Side-chain changes in a nanobody against an acyl-CoA thioesterase

The target was an acyl-CoA thioesterase from Paracoccus liaowanqingii.

Target sequence: MVISPIPTFRYPISISSEEIDAMGHVNNAVYLHWVQEAVVNYWRRNSPAEAQSEFLWVALKHEITYRIPLFFGDDVEALVTATGARGSRATFMTEFKRGSQLAADVRSVWGCVDAVTRRPRRISDDIAASFFE

Starting nanobody, numbered sequentially along the chain: QVQLVESGGGLVQAGGSLRLSCAASGRTFSTYDMAWFRQAPGKEREFVAAVYRGGNTDYADSVKGRFTISRDNAKNTVFLQMNSLKPEDTAVYYCAAYPRNVGSTSARDAAYWGQGTQVTVSS

The two are predicted to dock like this:
Amino acid sequence: MVISPIPTFRYPISISSEEIDAMGHVNNAVYLHWVQEAVVNYWRRNSPAEAQSEFLWVALKHEITYRIPLFFGDDVEALVTATGARGSRATFMTEFKRGSQLAADVRSVWGCVDAVTRRPRRISDDIAASFFE
Amino acid sequence: QVQLVESGGGLVQAGGSLRLSCAASGRTFSTYDMAWFRQAPGKEREFVAAVYRGGNTDYADSVKGRFTISRDNAKNTVFLQMNSLKPEDTAVYYCAAYPRNVGSTSARDAAYWGQGTQVTVSS
Repeated sequence: MVISPIPTFRYPISISSEEIDAMGHVNNAVYLHWVQEAVVNYWRRNSPAEAQSEFLWVALKHEITYRIPLFFGDDVEALVTATGARGSRATFMTEFKRGSQLAADVRSVWGCVDAVTRRPRRISDDIAASFFE
Repeated sequence: QVQLVESGGGLVQAGGSLRLSCAASGRTFSTYDMAWFRQAPGKEREFVAAVYRGGNTDYADSVKGRFTISRDNAKNTVFLQMNSLKPEDTAVYYCAAYPRNVGSTSARDAAYWGQGTQVTVSS
């Protein structure tokens, strides 16, 4: 089986001074906020406008590996890759890079729910295509 | 490969309105995020508004409520409706396009630019 490269969505990270802990590094909990911003931005850019009112996304799981600390003023980019979609669930890899250095990576599971009923909702082929093309 | 051509600029009194158009060439217009930027004399080019490939929009705080960005994929055109114009809105307005995998609206990350159209708002 030959697997084509999956597109990577590039999202710039603005580090605020409020995100710096007493040790002078970006607080470890802030990375989860950045994952949410990057993935939600990815969805918002790629999905049809009417889908924004029909579907909501709920984060179900994040697995974070912290590799090097980040500091105020670092030029950081989130690289988001949609790694799979099945049923009502989508999986993502988010890498936080400072230049060529991998500072953290995150594996995430998100659930798609109906915006009104809040029940799990199948990710349609059109929606899945928005992430993998 | 993509050419962007702005039109609709001109001279208008404060409180007036203008509608800018950006005509795009190329078969893949529907896959680009589109934005308007502006540059006043002596200032850096600044973000005004974006309309994403799916139709969602974002605006700079200074123009929210006064400007409306829209797109017509059938006509390969982006519009900027500018109402309640102020002298501060005087600038050259540029259309910009971003590839689908770019999550930035910074000027640095735009792949294509138009040549600009002058908007002048007199007091």

All structures and outcomes here are computed predictions, and none was measured experimentally.

The first round combined R53E, G54H and N56Y in the binder's CDR2, and the predicted interaction suffered greatly. R53 had hydrogen-bonded to target N46, and G54 had made a backbone hydrogen bond with target A49. N56 had bonded to the backbone of target R44 while resting against target A49 and Q52. The variant had no reliable pose. Charge reversal or added bulk may have spoiled this close fit, but no single change could be blamed. The starting design remained the baseline.

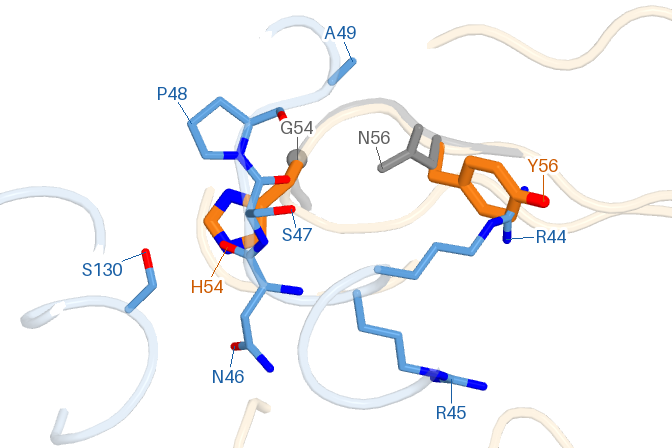
G54H and N56Y overlaid on the earlier pose near target R44, N46 and A49, with old side chains gray, new ones orange and target residues blue. Here and below, any dashes link polar atoms that lie close in one sampled model; a bond that most other predictions lack is treated as absent in the text.

Applied to the baseline in round two, N56D with the CDR3 changes N101L and S104P strongly disfavored predicted binding. Binder N101 had paired backbone to backbone with target R10, and binder S104 had lain against target P12. No dependable pose emerged. Aspartate lacks the side-chain donor that N56 may have offered the target's R44 backbone, although that was only one possible cause. The changes were dropped.

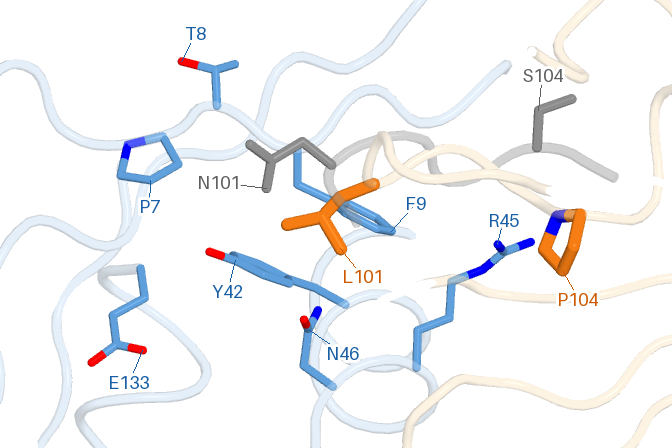
N101L and S104P overlaid on the earlier pose near target P7, T8, F9 and R45.

Round three tested S104P alone, and it sharply weakened predicted affinity. The contact of serine with target P12 gave way to an uncertain pose. Proline restricts the backbone and removes its amide hydrogen, which may have distorted the loop beside binder G103, a backbone partner of target R10. Serine stayed.

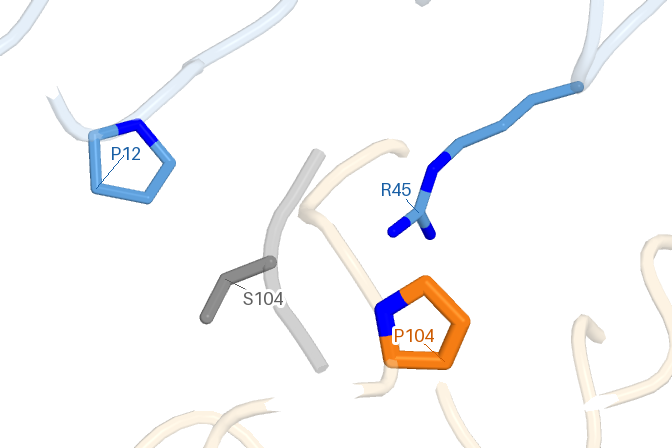
S104P overlaid on the earlier pose near target P12 and R45.

Round four made the changes D58L and R100S, and the predicted outcome was a steep decline. Binder D58 had formed a salt bridge with target R44, while binder R100 had reached the backbone of target S130 and E133. Leucine carries no charge and serine has little reach, so either loss might explain why the variant could not be placed with confidence. Neither was kept.

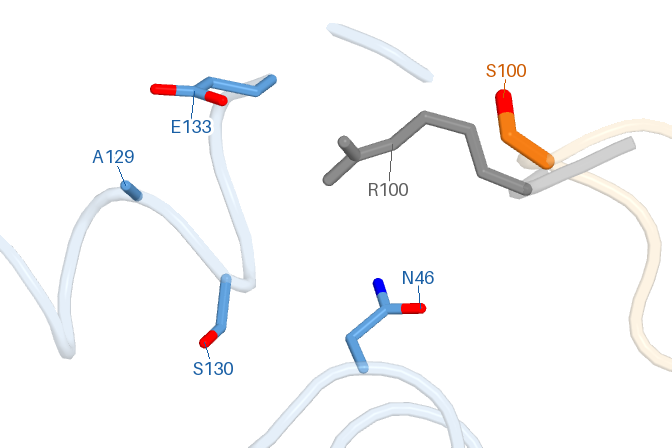
R100S with target N46, A129, S130 and E133.

With T57E, G103F and S104R in round five, the modelled interaction suffered badly. Binder T57 and G103 had used their backbones to bond with target R44 and R10, respectively. The new pose was unreliable. Large side chains at 103 and 104 could have crowded the target's strand around R10 and P12, but their effects were not separated from that of T57E. The baseline stood.

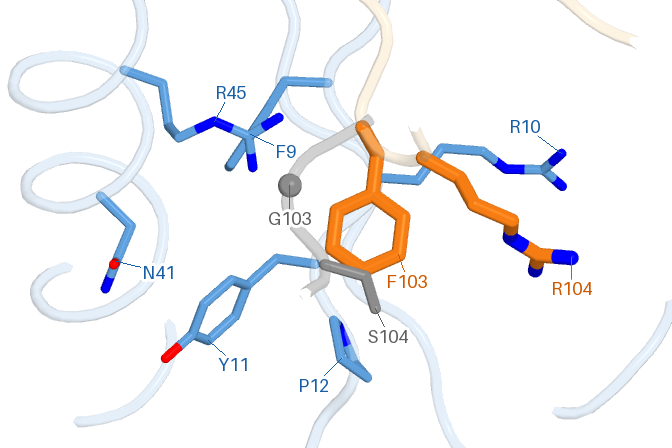
G103F and S104R with target R10, Y11, P12 and R45.

In round six, Y98F, V102Q and S104T together were roughly neutral for predicted binding. Binder position 98 had no persistent target contact with either ring. Q102 kept the hydrogen bond that V102 had made to target R45, plausibly because it came from the binder's backbone. T104 only grazed target P12 and R45, where serine had sat against P12. The set was not adopted.

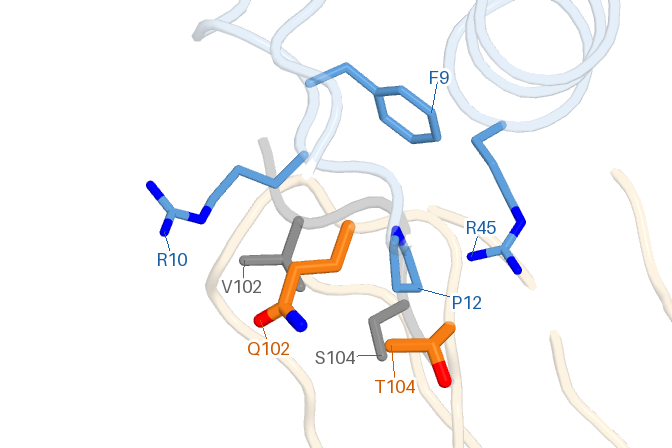
V102Q and S104T with target F9, R10, P12 and R45.

Round seven introduced P99D in CDR3, which improved predicted affinity. Neither proline nor aspartate made lasting contact with the target, so the contacts did not explain the gain. A freer loop, or extra negative charge near an arginine-rich surface, may have helped. This variant became the baseline.

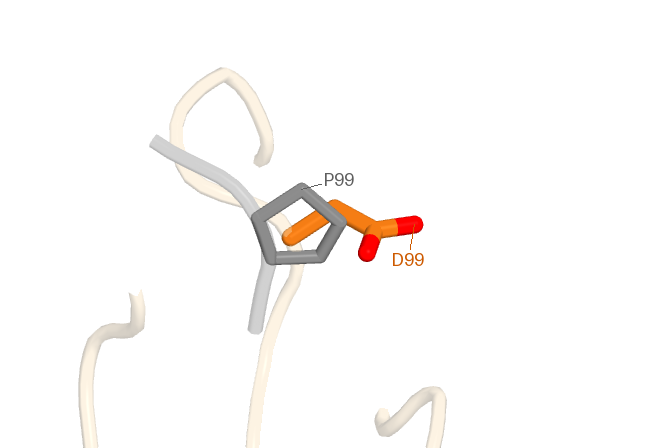
P99D, with no target residue close enough to be drawn.

The change in round eight was N101V, and the outcome was a large decline in predicted binding. In the baseline, binder N101 lay against target T8 and shared a backbone hydrogen bond with target R10. With valine, no trustworthy pose was found. Valine is nonpolar and branches close to the backbone, so it may have disfavored the loop shape needed for that pairing. Asparagine was retained.

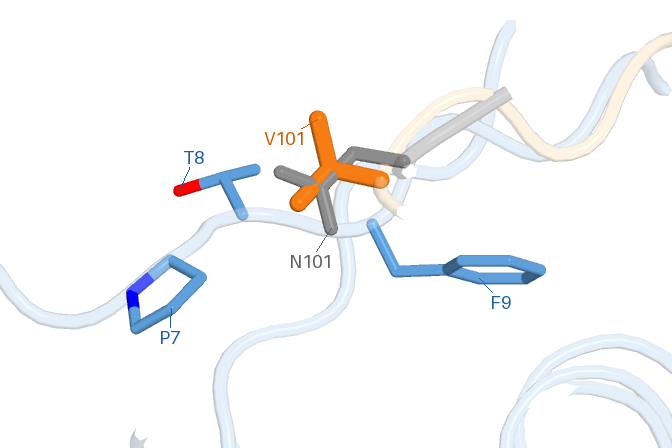
N101V with target P7, T8 and F9.

In round nine, the predicted interaction suffered with V102E and S104T. Binder E102 kept the backbone bond to target R45 and added packing and a salt bridge with target R10. T104 traded the contact with target P12 for a backbone bond to R45, and binder R100 lost its bond to the backbone of target E133. The new charge pair evidently did not offset the costs, and the changes were set aside.

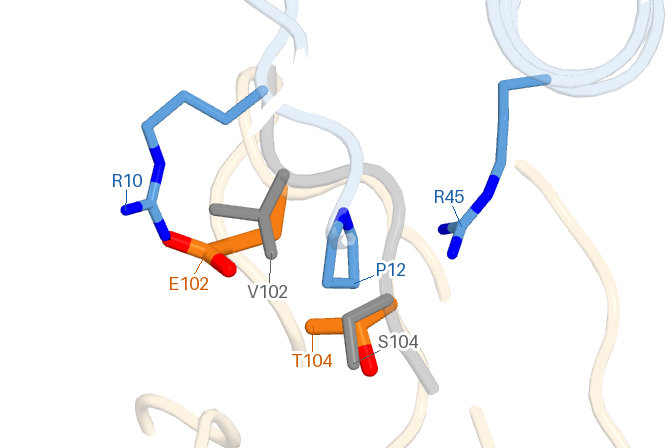
V102E and S104T with target R10, P12 and R45.

Applied to the baseline in round ten, D109T in CDR3 strongly disfavored predicted binding. Neither residue held a steady target contact, and binder N101 even gained one with target P7. The contacts left the decline unexplained, and the baseline was unchanged.

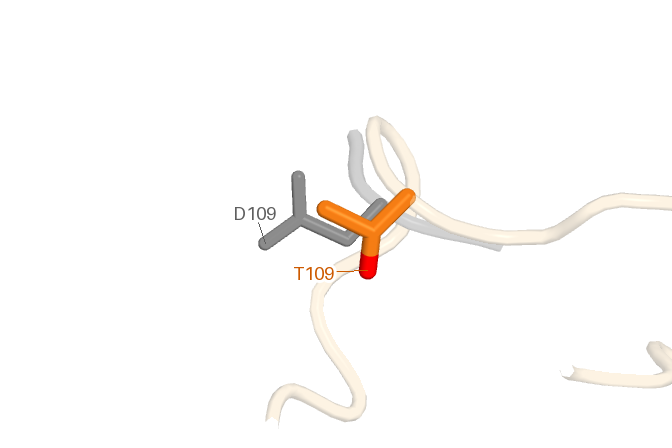
D109T, with no target residue within drawing range.

Round eleven paired Y52Q with S104Q and greatly weakened predicted affinity. Binder Y52 had rested against target R45, and S104 against target P12, but the variant had no credible pose. An aromatic ring gives arginine a broad surface that glutamine cannot match, although the longer side chain at 104 may also have mattered. Both were discarded.

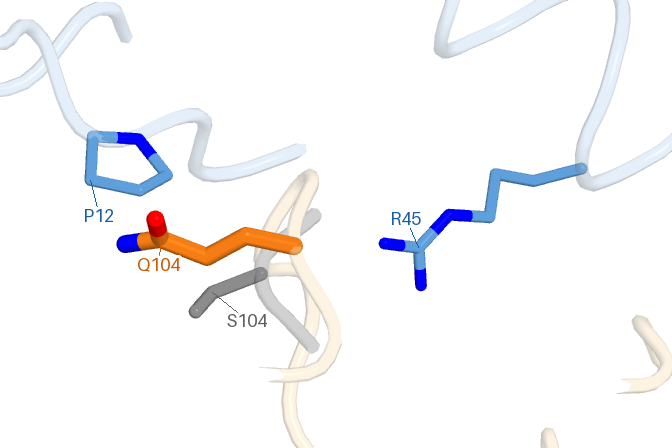
S104Q overlaid on the earlier pose near target P12 and R45.

Round twelve made the single change S104T, and predicted binding declined. Threonine lay against target P12 just as serine had, so the contacts offered no clear reason. The result suggested that S104T could have contributed to the decline in round nine. The baseline kept its serine.

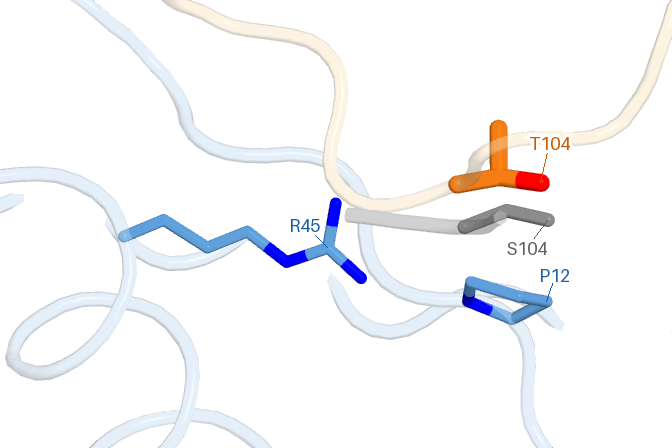
S104T with target P12 and R45.

In round thirteen, D33M in CDR1 joined T57N and S104Q, and the computed interaction suffered severely. Binder D33 had formed a salt bridge with target R45, T57 a backbone bond with target R44, and S104 a contact with target P12. The variant's placement was uncertain. Glutamine at 104 had now appeared in two large declines, though never alone, so its part remained unproven. None of the changes was kept.

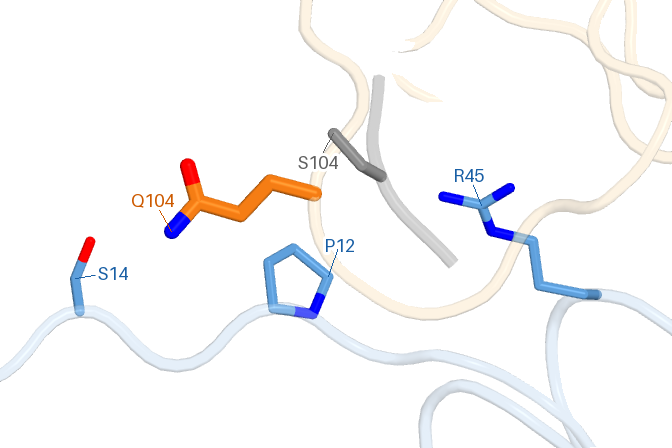
S104Q overlaid on the earlier pose near target P12, S14 and R45.

Applied in round fourteen, D33S and the CDR3 change S106R favored predicted binding. Binder S33 gave up the salt bridge with target R45, and binder V102 lost its backbone bond to the same residue. R106 reached target P12, where serine had made no regular contact. That packing may have compensated, but neither change was tested alone. The D33 salt bridge was evidently dispensable here, and the pair entered the baseline.

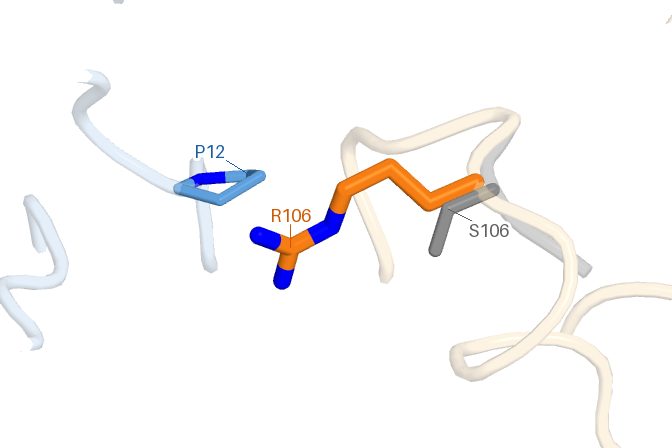
S106R with target P12.

Round fifteen combined V102E, S104T and D109T, which improved predicted affinity. Binder V102 had only brushed target F9, R10 and R45, whereas E102 formed a salt bridge with R10. T104 kept the contact with target P12, and position 109 still had no steady contact. Elsewhere in the binder, D99 gained a salt bridge with R10, R100 gained packing with target P7 and a backbone bond to target N46, and R106 left P12.

These changes had fared worse in rounds nine, ten and twelve, before S33 and R106 were present. Their value therefore seemed to depend on context, perhaps through a CDR3 arrangement that brought both acids to target R10. All three were carried forward.

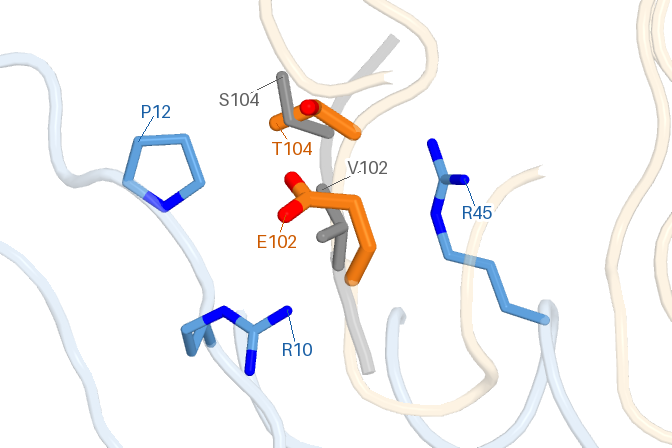
V102E and S104T with target R10, P12 and R45.

In round sixteen, the change was Y32R in CDR1, and the predicted outcome was a large decline. Neither side chain touched the target consistently. However, binder D99 lost its salt bridge with target R10, binder R100 its backbone bond to target N46, and binder N101 its contact with target F9. Tyrosine may have supported CDR3, or arginine may have drawn D99 away. The change was not kept.

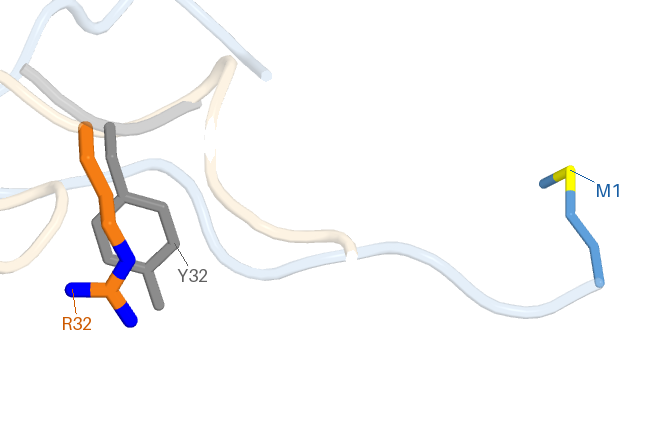
Y32R with target M1.

The best design was that of round fifteen, carrying D33S, P99D, V102E, S104T, S106R and D109T. It had a confidently modelled interface and was predicted to bind far better than the start.

Final sequence: QVQLVESGGGLVQAGGSLRLSCAASGRTFSTYSMAWFRQAPGKEREFVAAVYRGGNTDYADSVKGRFTISRDNAKNTVFLQMNSLKPEDTAVYYCAAYDRNEGTTRARTAAYWGQGTQVTVSS

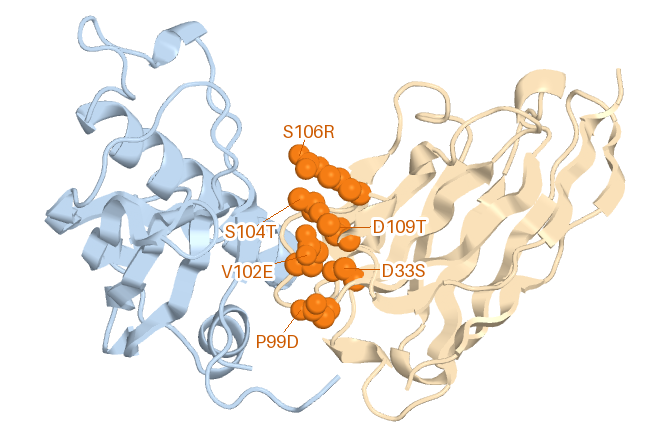
The final complex, with the target pale blue, the binder pale orange and side chains that differ from the start as orange spheres.

The predictions favored a binder that held the target's helical residues with CDR2. That loop supplied an aromatic Y52 against target R45, an acidic D58 for target R44, and hydrogen-bonding R53 and N56 for target N46 and the R44 backbone. Binder G54 and T57 added backbone bonds. These positions were changed only in groups, so their individual importance remained uncertain.

In CDR3, the predictions favored backbone pairing of N101 and G103 with target R10, and acids at 99 and 102 to meet its charge. The long R100 reached target Y42 and the backbone of target S130 and E133, while a small serine or threonine at 104 suited target P12, depending on context. The changes to avoid were proline at 104, valine at 101, arginine at 32 and, less certainly, bulk at 54, 103 or 104. Positions with no steady target contact still mattered, so the predictions favored judging changes in combination with the rest of the binder.